Researcher: The target is a colicin from Pseudomonadota, or possibly one domain of it: MRTLPDWLVLCVWHALIGEIYPAIRAIALSLSDDRKLFICYYLDRHPKEFDWDSLEVVATNISASIGKEKISYIDIECKFSMGPIGSLDCFGGFAYCRRQYDLWAQMRQMKLSLKSPAECEYRFCRLLQRNQPAP

The starting design is an antibody Fv, numbered sequentially along each chain: VH: QVQLVQSGSEVKKPGASVTVSCKASGYTFTVRIIHWVRQAPGQGLEWIGWIIINIGNTNYGQKFEDRVSMTRETSISTAYMELRSLRSDDTAVYYCLTYKYSSSIRHSYWGQGTLVTVSS VL: DIQMTQSPSTLSASVGDRVTITCRASQTVYDRLAWYQQKPGKAPNILIYKANNLINGVPARFSGGGSGTEFTLTISGLQPDDFATYYCQQFVGFPYTFGQGTKVEIK

Here is the predicted structure of the unmutated complex.
């Protein structure tokens, strides 16, 4: 059972106001016993400098809102992933999830065998790249 | 390339205020944070605070919290730091800086510095 | 606030020497430590990010080590351009704090 403290979720949500953009599929958090906060962006395209800089802004705002007694430091990560959100590692839980579309229905229509997360991610990435608007 | 250009040196009397400007170019100003640091003559570096340019949120070191204000004007890509109630020990070079990621490494880019001299 | 203490305060060395600067933190800063170089009249330049990650464009003779509360900056084969003041900085929490500096001088 993954439960994030209410104070953390509220702080993160406040920091995300005005910071969510379309490429973000999900935002996962973990808070360790020694109060290390980890924030991961799951993106529908490969991470760019913009994504790291944007997450740095969010992390900085969180760090300023929360005293050192609750969060000792923040690590950030940006990852490309195209698998279903339900198959993503949420660490301690999601703070944000973009609306999913039916990946499995698309894979069944194409008669794809889904034997592993890596195989699913490969096939799904090719589908989404065809339908993604130009940057 | 990332470039931060600061306003010129200032001489102030105790009790006055000073505002240092920091004009950014070579990157998207609104997606970054501007940090301010000072260096007293012959001494080390001291962190003052930061401003998140997009939303205007600030965080100040406790030492400065009641005397400093950080603002920005996005239309001219410029950040400002005001320090009030100046004392002689506020004499220092004041720097603005920003960070930028490249290949998961966080680089720093600094302004040229602004000397503020507080003398009676 | 996290206090950062550098040693030595001044270091005399010759071109070609290996020099080591130590930085101690009053509490753990994990790997959240950066090293900066500053020449007179200029702003600092970052050399090392997260204790041991060399910034792009910084000469390979610079290296960083340590974690937690004890960190080192090493210059292998000192060059004329390396005579400067060096600062460590923790970025684990606000306010970010710097060491008092280590001046590397020509012997």
């Amino acid at each position: 059972m993954r439960t994030l403290p209410d104070w953390l979720v509220l702080c993160v949500w406040h920091a995300l106001i005005g910071e969510i953009y379309p490429a973000i599929r999900a935002i996962a958090l973990s808070l360790s016993d020694d109060r290390k906060l980890f924030i991961c962006y799951y993106l529908d395209r490969h991470p760019k400098e913009f994504d790291w800089d944007s997450l740095e802004v969010v992390a900085t705002n969180i760090s300023a809102s929360i005293g050192k007694e609750k969060i000792s430091y923040i690590d950030i990560e940006c990852k490309f992933s195209m698998g279903p959100i339900g198959s993503l590692d949420c660490f301690g839980g999601f703070a944000y999830c973009r609306r999913q579309y039916d990946l499995w229905a698309q894979m069944r229509q194409m008669k794809l065998s889904l034997k592993s997360p890596a195989e699913c991610e490969y096939r799904f990435c090719r589908l989404l790249q065809r339908n993604q608007p130009a940057p | 390339q990332v470039q931060l250009v600061q306003s010129g040196s200032e001489v102030k009397k105790p009790g006055a205020s000073v505002t240092v400007s920091c004009k950014a170019s070579g990157y998207t100003f609104t997606v970054r944070i501007i940090h301010w640091v000072r260096q007293a003559p012959g001494q080390g570096l001291e962190w003052i605070g930061w401003i998140i340019i997009n939303i205007g949120n600030t965080n100040y070191g406790q030492k400065f919290e009641d005397r400093v204000s950080m603002t920005r004007e996005t239309s001219i890509s410029t950040a400002y730091m005001e320090l009030r109630s100046l004392r002689s020990d506020d004499t220092a070079v004041y720097y603005c800086l920003t960070y930028k990621y490249s290949s998961s490494i966080r680089h720093s880019y600094w302004g040229q510095g602004t000397l503020v001299t507080v003398s009676s | 606030d996290i206090q950062m203490t550098q040693s030595p305060s001044t270091l005399s060395a010759s071109v070609g020497d290996r020099v080591t600067i130590t930085c101690r933190a009053s509490q753990t800063v994990y790997d959240r430590l950066a090293w900066y170089q500053q020449k007179p009249g200029k702003a600092p330049n970052i050399l090392i990010y997260k204790a041991n990650n060399l910034i792009n464009g910084v000469p390979a003779r610079f290296s960083g080590g340590g974690s937690g509360t004890e960190f080192t900056l090493t210059i292998s084969g000192l060059q004329p351009d390396d005579f400067a003041t060096y600062y460590c900085q923790q970025f684990v929490g606000f306010p970010y704090t710097f060491g008092q500096g280590t001046k590397v001088e020509i012997k």

How does it sit?

Modeller: The structures and binding outcomes here all come from computation, with nothing measured. The heavy chain lies along a target helix. Its Ile33, Trp50 and Ile52 cover the target's Val57, Thr60, Asn61 and Ala64, while its Arg32, Lys100 and Arg106 pair with the target's Asp53, Glu49 and Glu56. Light-chain Phe94 also touches that helix, and light-chain Arg32 and Lys50 pair with Asp75 on a target strand.

Researcher: What comes of proline in place of Ser104 and threonine in place of His107, both in heavy-chain CDR-H3?

Modeller: Predicted binding is greatly improved, and both carry forward. Contacts hardly explain it: Ser104 only grazes the target's Trp52, and neither new residue touches the target consistently. Proline may stiffen the loop, but the credit cannot be divided.

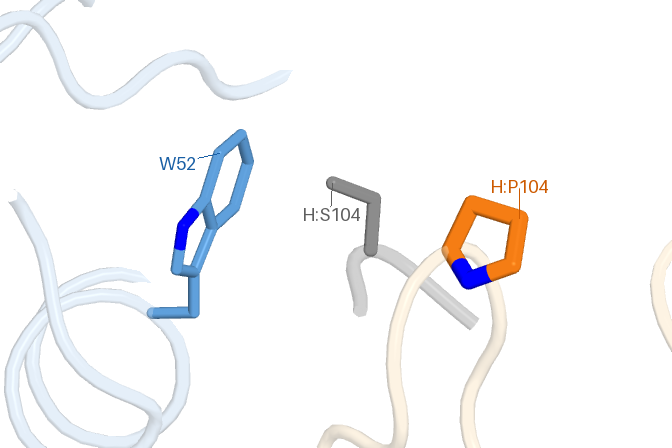
Proline in place of heavy-chain Ser104 near Trp52, with the old side chain gray, the new one orange and target residues blue. In every panel, a dashed line is a polar contact in that particular model; a bond that most other predictions lack is treated as absent in the text.

Researcher: And tyrosine in place of light-chain Phe94, in CDR-L3?

Modeller: That is predicted to be very harmful. Phenylalanine rests on the target's Thr60 and Ala64, whereas tyrosine only brushes Thr60 and Ser63. The pose shifts and CDR-H3 loses contacts too, suggesting that the added hydroxyl fits poorly against the helix.

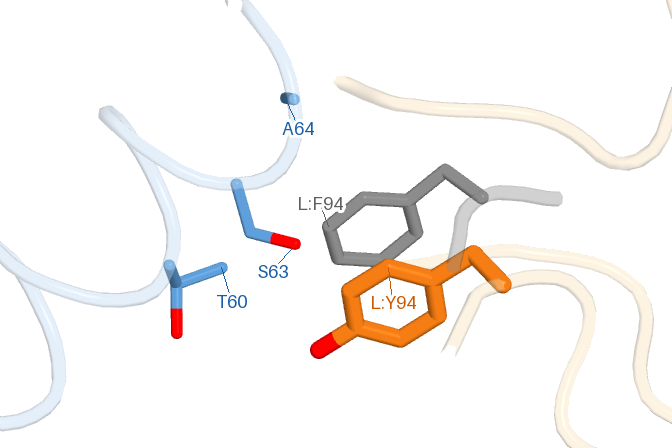
Tyrosine in place of light-chain Phe94, with target Thr60, Ser63 and Ala64.

Researcher: What about phenylalanine in place of heavy-chain Asn59, with threonine in place of heavy-chain Tyr101?

Modeller: Predicted binding is about unchanged, so neither is kept. Position 59 meets the target's Ala64 either way. Threonine gives up tyrosine's contact with the target's Glu49 but retains Trp52 and a backbone hydrogen bond to Asp53, so the ring may be dispensable.

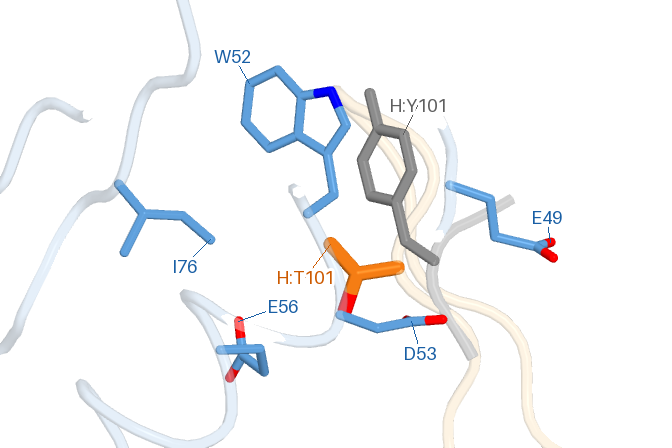
Threonine in place of heavy-chain Tyr101, with target Glu49, Trp52, Asp53, Glu56 and Ile76.

Researcher: In heavy-chain CDR-H2, how do asparagine in place of Ile55 and arginine in place of Asn57 fare?

Modeller: The pair is predicted to be harmful. Arginine adds hydrogen bonds to the target's Asn61 and Ser65, but position 55 loses its faint contact with the target's Ile17 to Glu19 loop, and light-chain Phe94 leaves Ala64. New hydrogen bonds do not guarantee a better design.

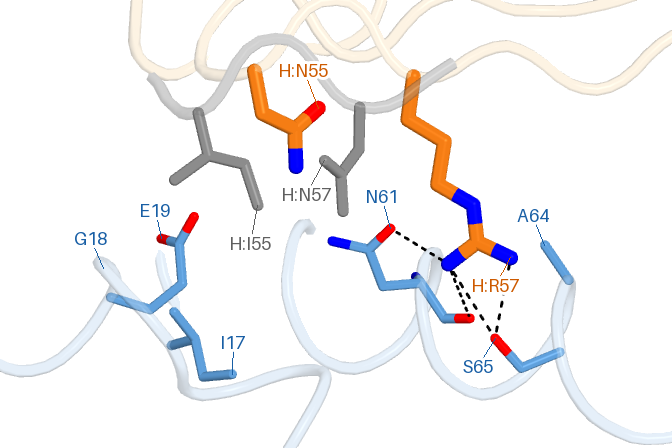
Arginine in place of heavy-chain Asn57 and asparagine in place of Ile55, with target Ile17, Gly18, Glu19, Asn61, Ala64 and Ser65.

Researcher: And tyrosine in place of heavy-chain Asn54?

Modeller: Predicted binding is sharply reduced. Asparagine hydrogen-bonds to the backbone of the target's Gly18, and with tyrosine the complex cannot be placed reliably. A small polar side chain probably suits this close approach better than a bulky ring.

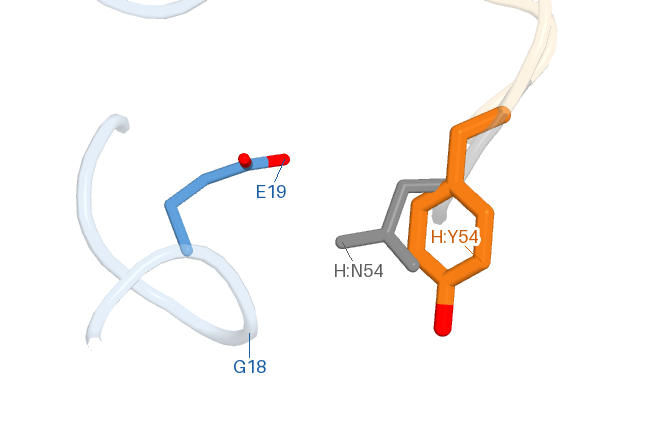
Tyrosine in place of heavy-chain Asn54, with target Gly18 and Glu19.

Researcher: What happens with lysine in place of heavy-chain Ile55 and glycine in place of heavy-chain Ser103?

Modeller: This trial is predicted to be helpful, and it becomes the best design so far. Where isoleucine only skims the target loop, lysine forms a salt bridge with Glu19 and a hydrogen bond to the Ile17 backbone. Glycine makes only faint contact with the target's Trp52. Charge pairing is the likelier explanation, though lysine is not tested alone.

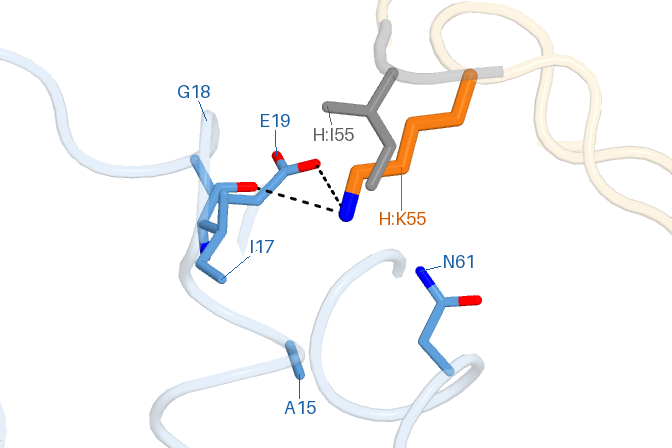
Lysine in place of heavy-chain Ile55, with target Ala15, Ile17, Gly18, Glu19 and Asn61.

Researcher: How about tyrosine in place of heavy-chain Trp50, with arginine in place of light-chain Lys50?

Modeller: These are predicted to be harmless, but neither is adopted. The smaller ring keeps the target's Thr60 and loses Ala64. Arginine preserves the salt bridge to the target's Asp75, so either positive side chain seems to serve.

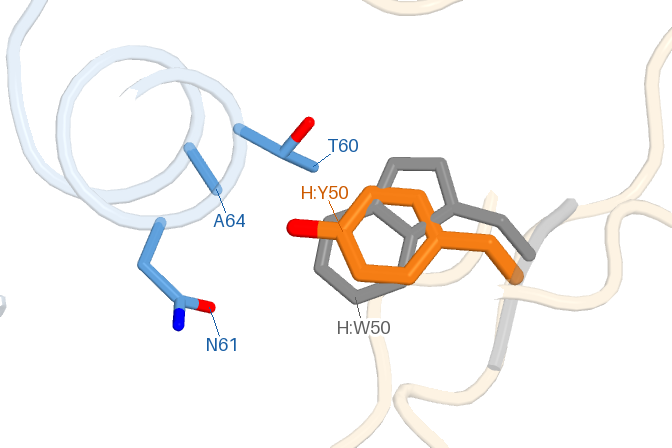
Tyrosine in place of heavy-chain Trp50, with target Thr60, Asn61 and Ala64.

Researcher: And histidine in place of heavy-chain Arg106?

Modeller: Predicted binding is reduced. The salt bridge to the target's Glu56 becomes a hydrogen bond and packing, and heavy-chain Tyr101 loses its own hydrogen bond to Glu56. Shorter and mostly neutral, histidine is probably a poorer partner for this acid.

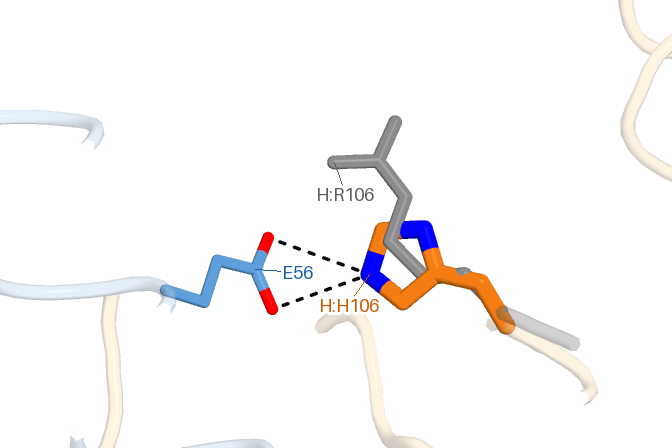
Histidine in place of heavy-chain Arg106, with target Glu56.

Researcher: What do valine in place of heavy-chain Tyr101 and alanine in place of heavy-chain Pro104 do?

Modeller: They leave predicted binding essentially unchanged and are set aside. Valine still meets the target's Trp52 and Glu56, without tyrosine's hydrogen bond to Glu56 or its reach to Ile76. Alanine loses proline's faint touch on Trp52, and the result casts doubt on proline stiffening as the source of the earlier gain.

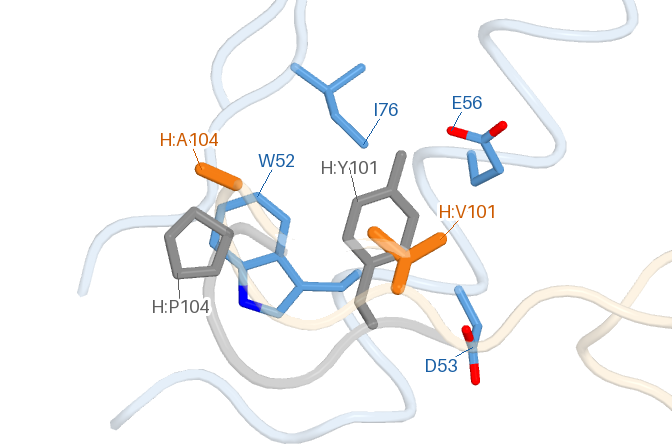
Valine in place of heavy-chain Tyr101 and alanine in place of Pro104, with target Trp52, Asp53, Glu56 and Ile76.

Researcher: And histidine in place of heavy-chain Lys100, with proline in place of heavy-chain Tyr101?

Modeller: The combination is predicted to be harmless and is not retained. Histidine trades lysine's salt bridge with the target's Glu49 for a hydrogen bond to Asp53, and proline loses most of tyrosine's contacts. Heavy-chain Arg106 loses its salt bridge to the target's Glu56, but heavy-chain Ser102 gains hydrogen bonds there, which may compensate.

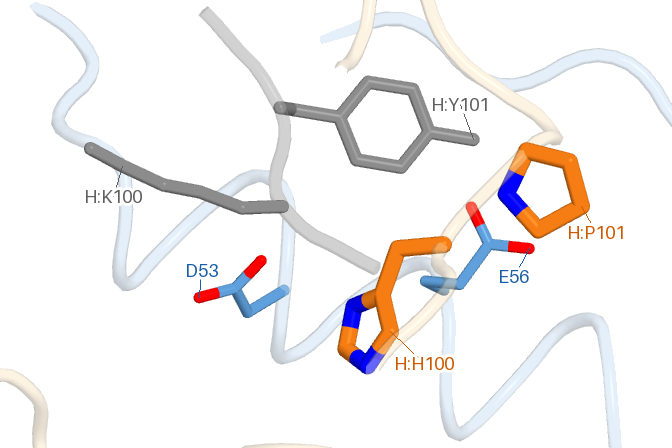
Proline in place of heavy-chain Tyr101 and histidine in place of Lys100, with target Asp53 and Glu56 and the old binder laid onto the new pose.

Researcher: What about histidine in place of heavy-chain Arg32, in CDR-H1?

Modeller: Predicted binding is improved, making this the best design so far. Arginine's salt bridge to the target's Asp53 becomes a hydrogen bond, while heavy-chain Lys100 now pairs with Asp53 as well as Glu49, and heavy-chain Tyr101 settles against Asp53. The compact ring may leave these neighbours room to engage.

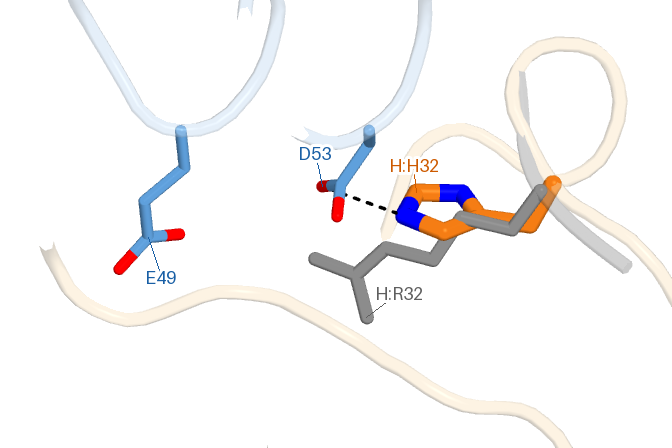
Histidine in place of heavy-chain Arg32, with target Glu49 and Asp53.

Researcher: How do tyrosine in place of heavy-chain Gly103 and isoleucine in place of light-chain Phe94 fare?

Modeller: Predicted binding is about unchanged, so both are dropped. Tyrosine lies against the target's Trp52, which glycine hardly reaches, while isoleucine loses phenylalanine's hold on Thr60 and Ala64. Gain and loss may cancel, or the harm from tyrosine at light-chain 94 may reflect a poor fit more than lost packing.

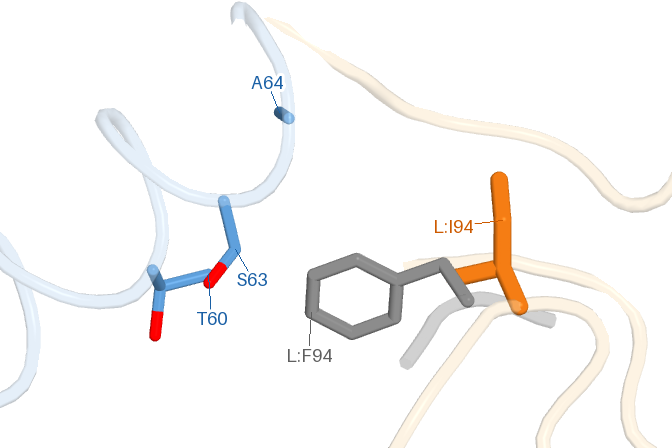
Isoleucine in place of light-chain Phe94, with target Thr60, Ser63 and Ala64.

Researcher: And arginine in place of heavy-chain His32, with leucine in place of heavy-chain Ser102?

Modeller: This is predicted to be harmful. Leucine makes fuller contact with the target's Glu49 than serine, but arginine scarcely reaches Asp53, losing histidine's hydrogen bond. That agrees with the earlier preference for histidine, although leucine could share the blame.

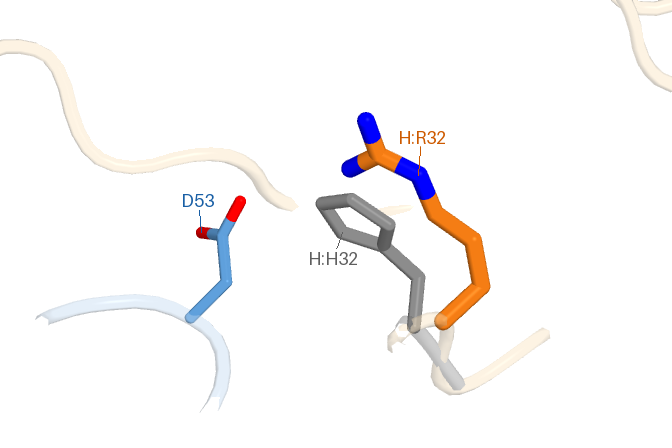
Arginine in place of heavy-chain His32, with target Asp53.

Researcher: What about isoleucine in place of heavy-chain Gly103, with tyrosine in place of light-chain Val92?

Modeller: Predicted binding is greatly reduced. Valine sits against the target's Tyr73 and glycine near Trp52, but the variant has no dependable pose to compare. Since position 103 has accepted tyrosine, crowding at 92 is plausible, though branched isoleucine might also distort CDR-H3.

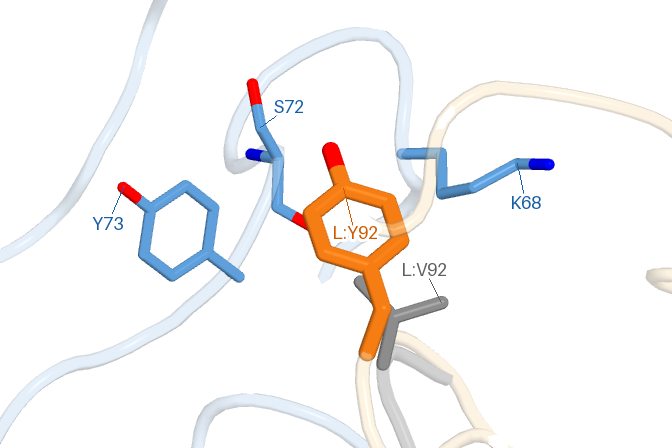
Tyrosine in place of light-chain Val92, laid onto the earlier design's pose, with target Lys68, Ser72 and Tyr73.

Researcher: And lysine in place of heavy-chain Tyr101, with leucine in place of light-chain Arg32?

Modeller: These substitutions are predicted to be very harmful. Lysine keeps the target's Trp52 and Ile76 but loses Glu56. Leucine still touches the target's Tyr73, but cannot form arginine's salt bridge to Asp75 or its hydrogen bond to the Ile74 backbone. Position 101 has tolerated several replacements, so I suspect the lost arginine, although neither change is isolated.

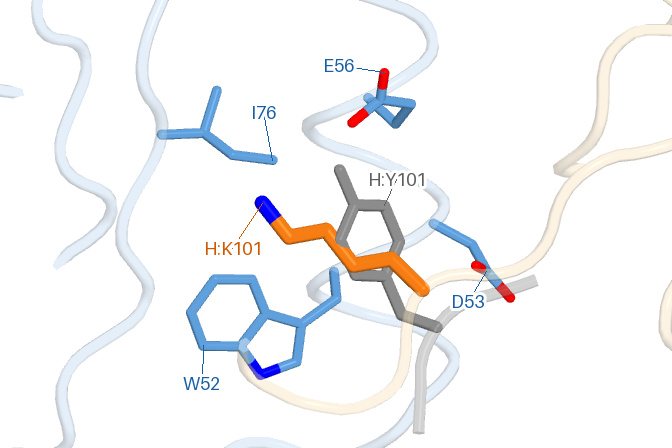
Lysine in place of heavy-chain Tyr101, with target Trp52, Asp53, Glu56 and Ile76.

Researcher: Which design is best overall?

Modeller: The one carrying heavy-chain His32, Lys55, Gly103, Pro104 and Thr107, with the original light chain. Its modelled interface is confident, and predicted binding is greatly improved over the start: VH: QVQLVQSGSEVKKPGASVTVSCKASGYTFTVHIIHWVRQAPGQGLEWIGWIIINKGNTNYGQKFEDRVSMTRETSISTAYMELRSLRSDDTAVYYCLTYKYSGPIRTSYWGQGTLVTVSS VL: DIQMTQSPSTLSASVGDRVTITCRASQTVYDRLAWYQQKPGKAPNILIYKANNLINGVPARFSGGGSGTEFTLTISGLQPDDFATYYCQQFVGFPYTFGQGTKVEIK

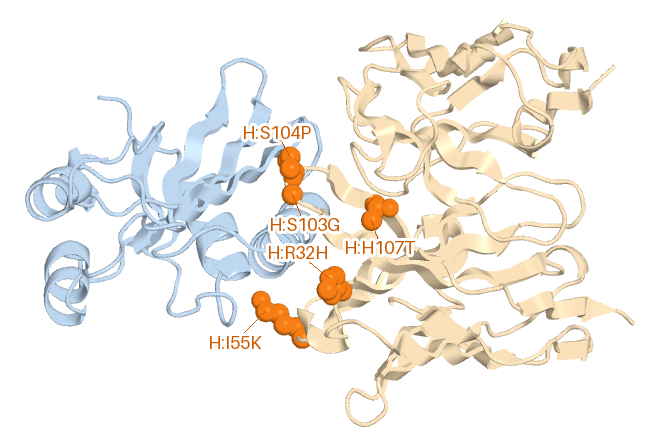
The whole final complex, with the target pale blue, the binder pale orange and side chains that differ from the start as orange spheres.

Researcher: So what does this target want from a binder?

Modeller: The predictions favor positive side chains facing its acids: heavy-chain Lys55 at Glu19, Lys100 at Glu49 and Asp53, and Arg106 at Glu56, plus light-chain Arg32 and lysine or arginine at light-chain 50 facing Asp75. Heavy-chain 32 is the exception, where histidine suits Asp53 better than arginine.

They also favor nonpolar cover over the target's Val57, Thr60 and Ala64, supplied by heavy-chain Ile33, Trp50 and Ile52 and light-chain Phe94. Heavy-chain 101 accepts smaller residues despite its many contacts. Avoid tyrosine at heavy-chain 54 or light-chain 94 and histidine at heavy-chain 106. On the less certain evidence of paired substitutions, keep light-chain 92 small and preserve light-chain Arg32.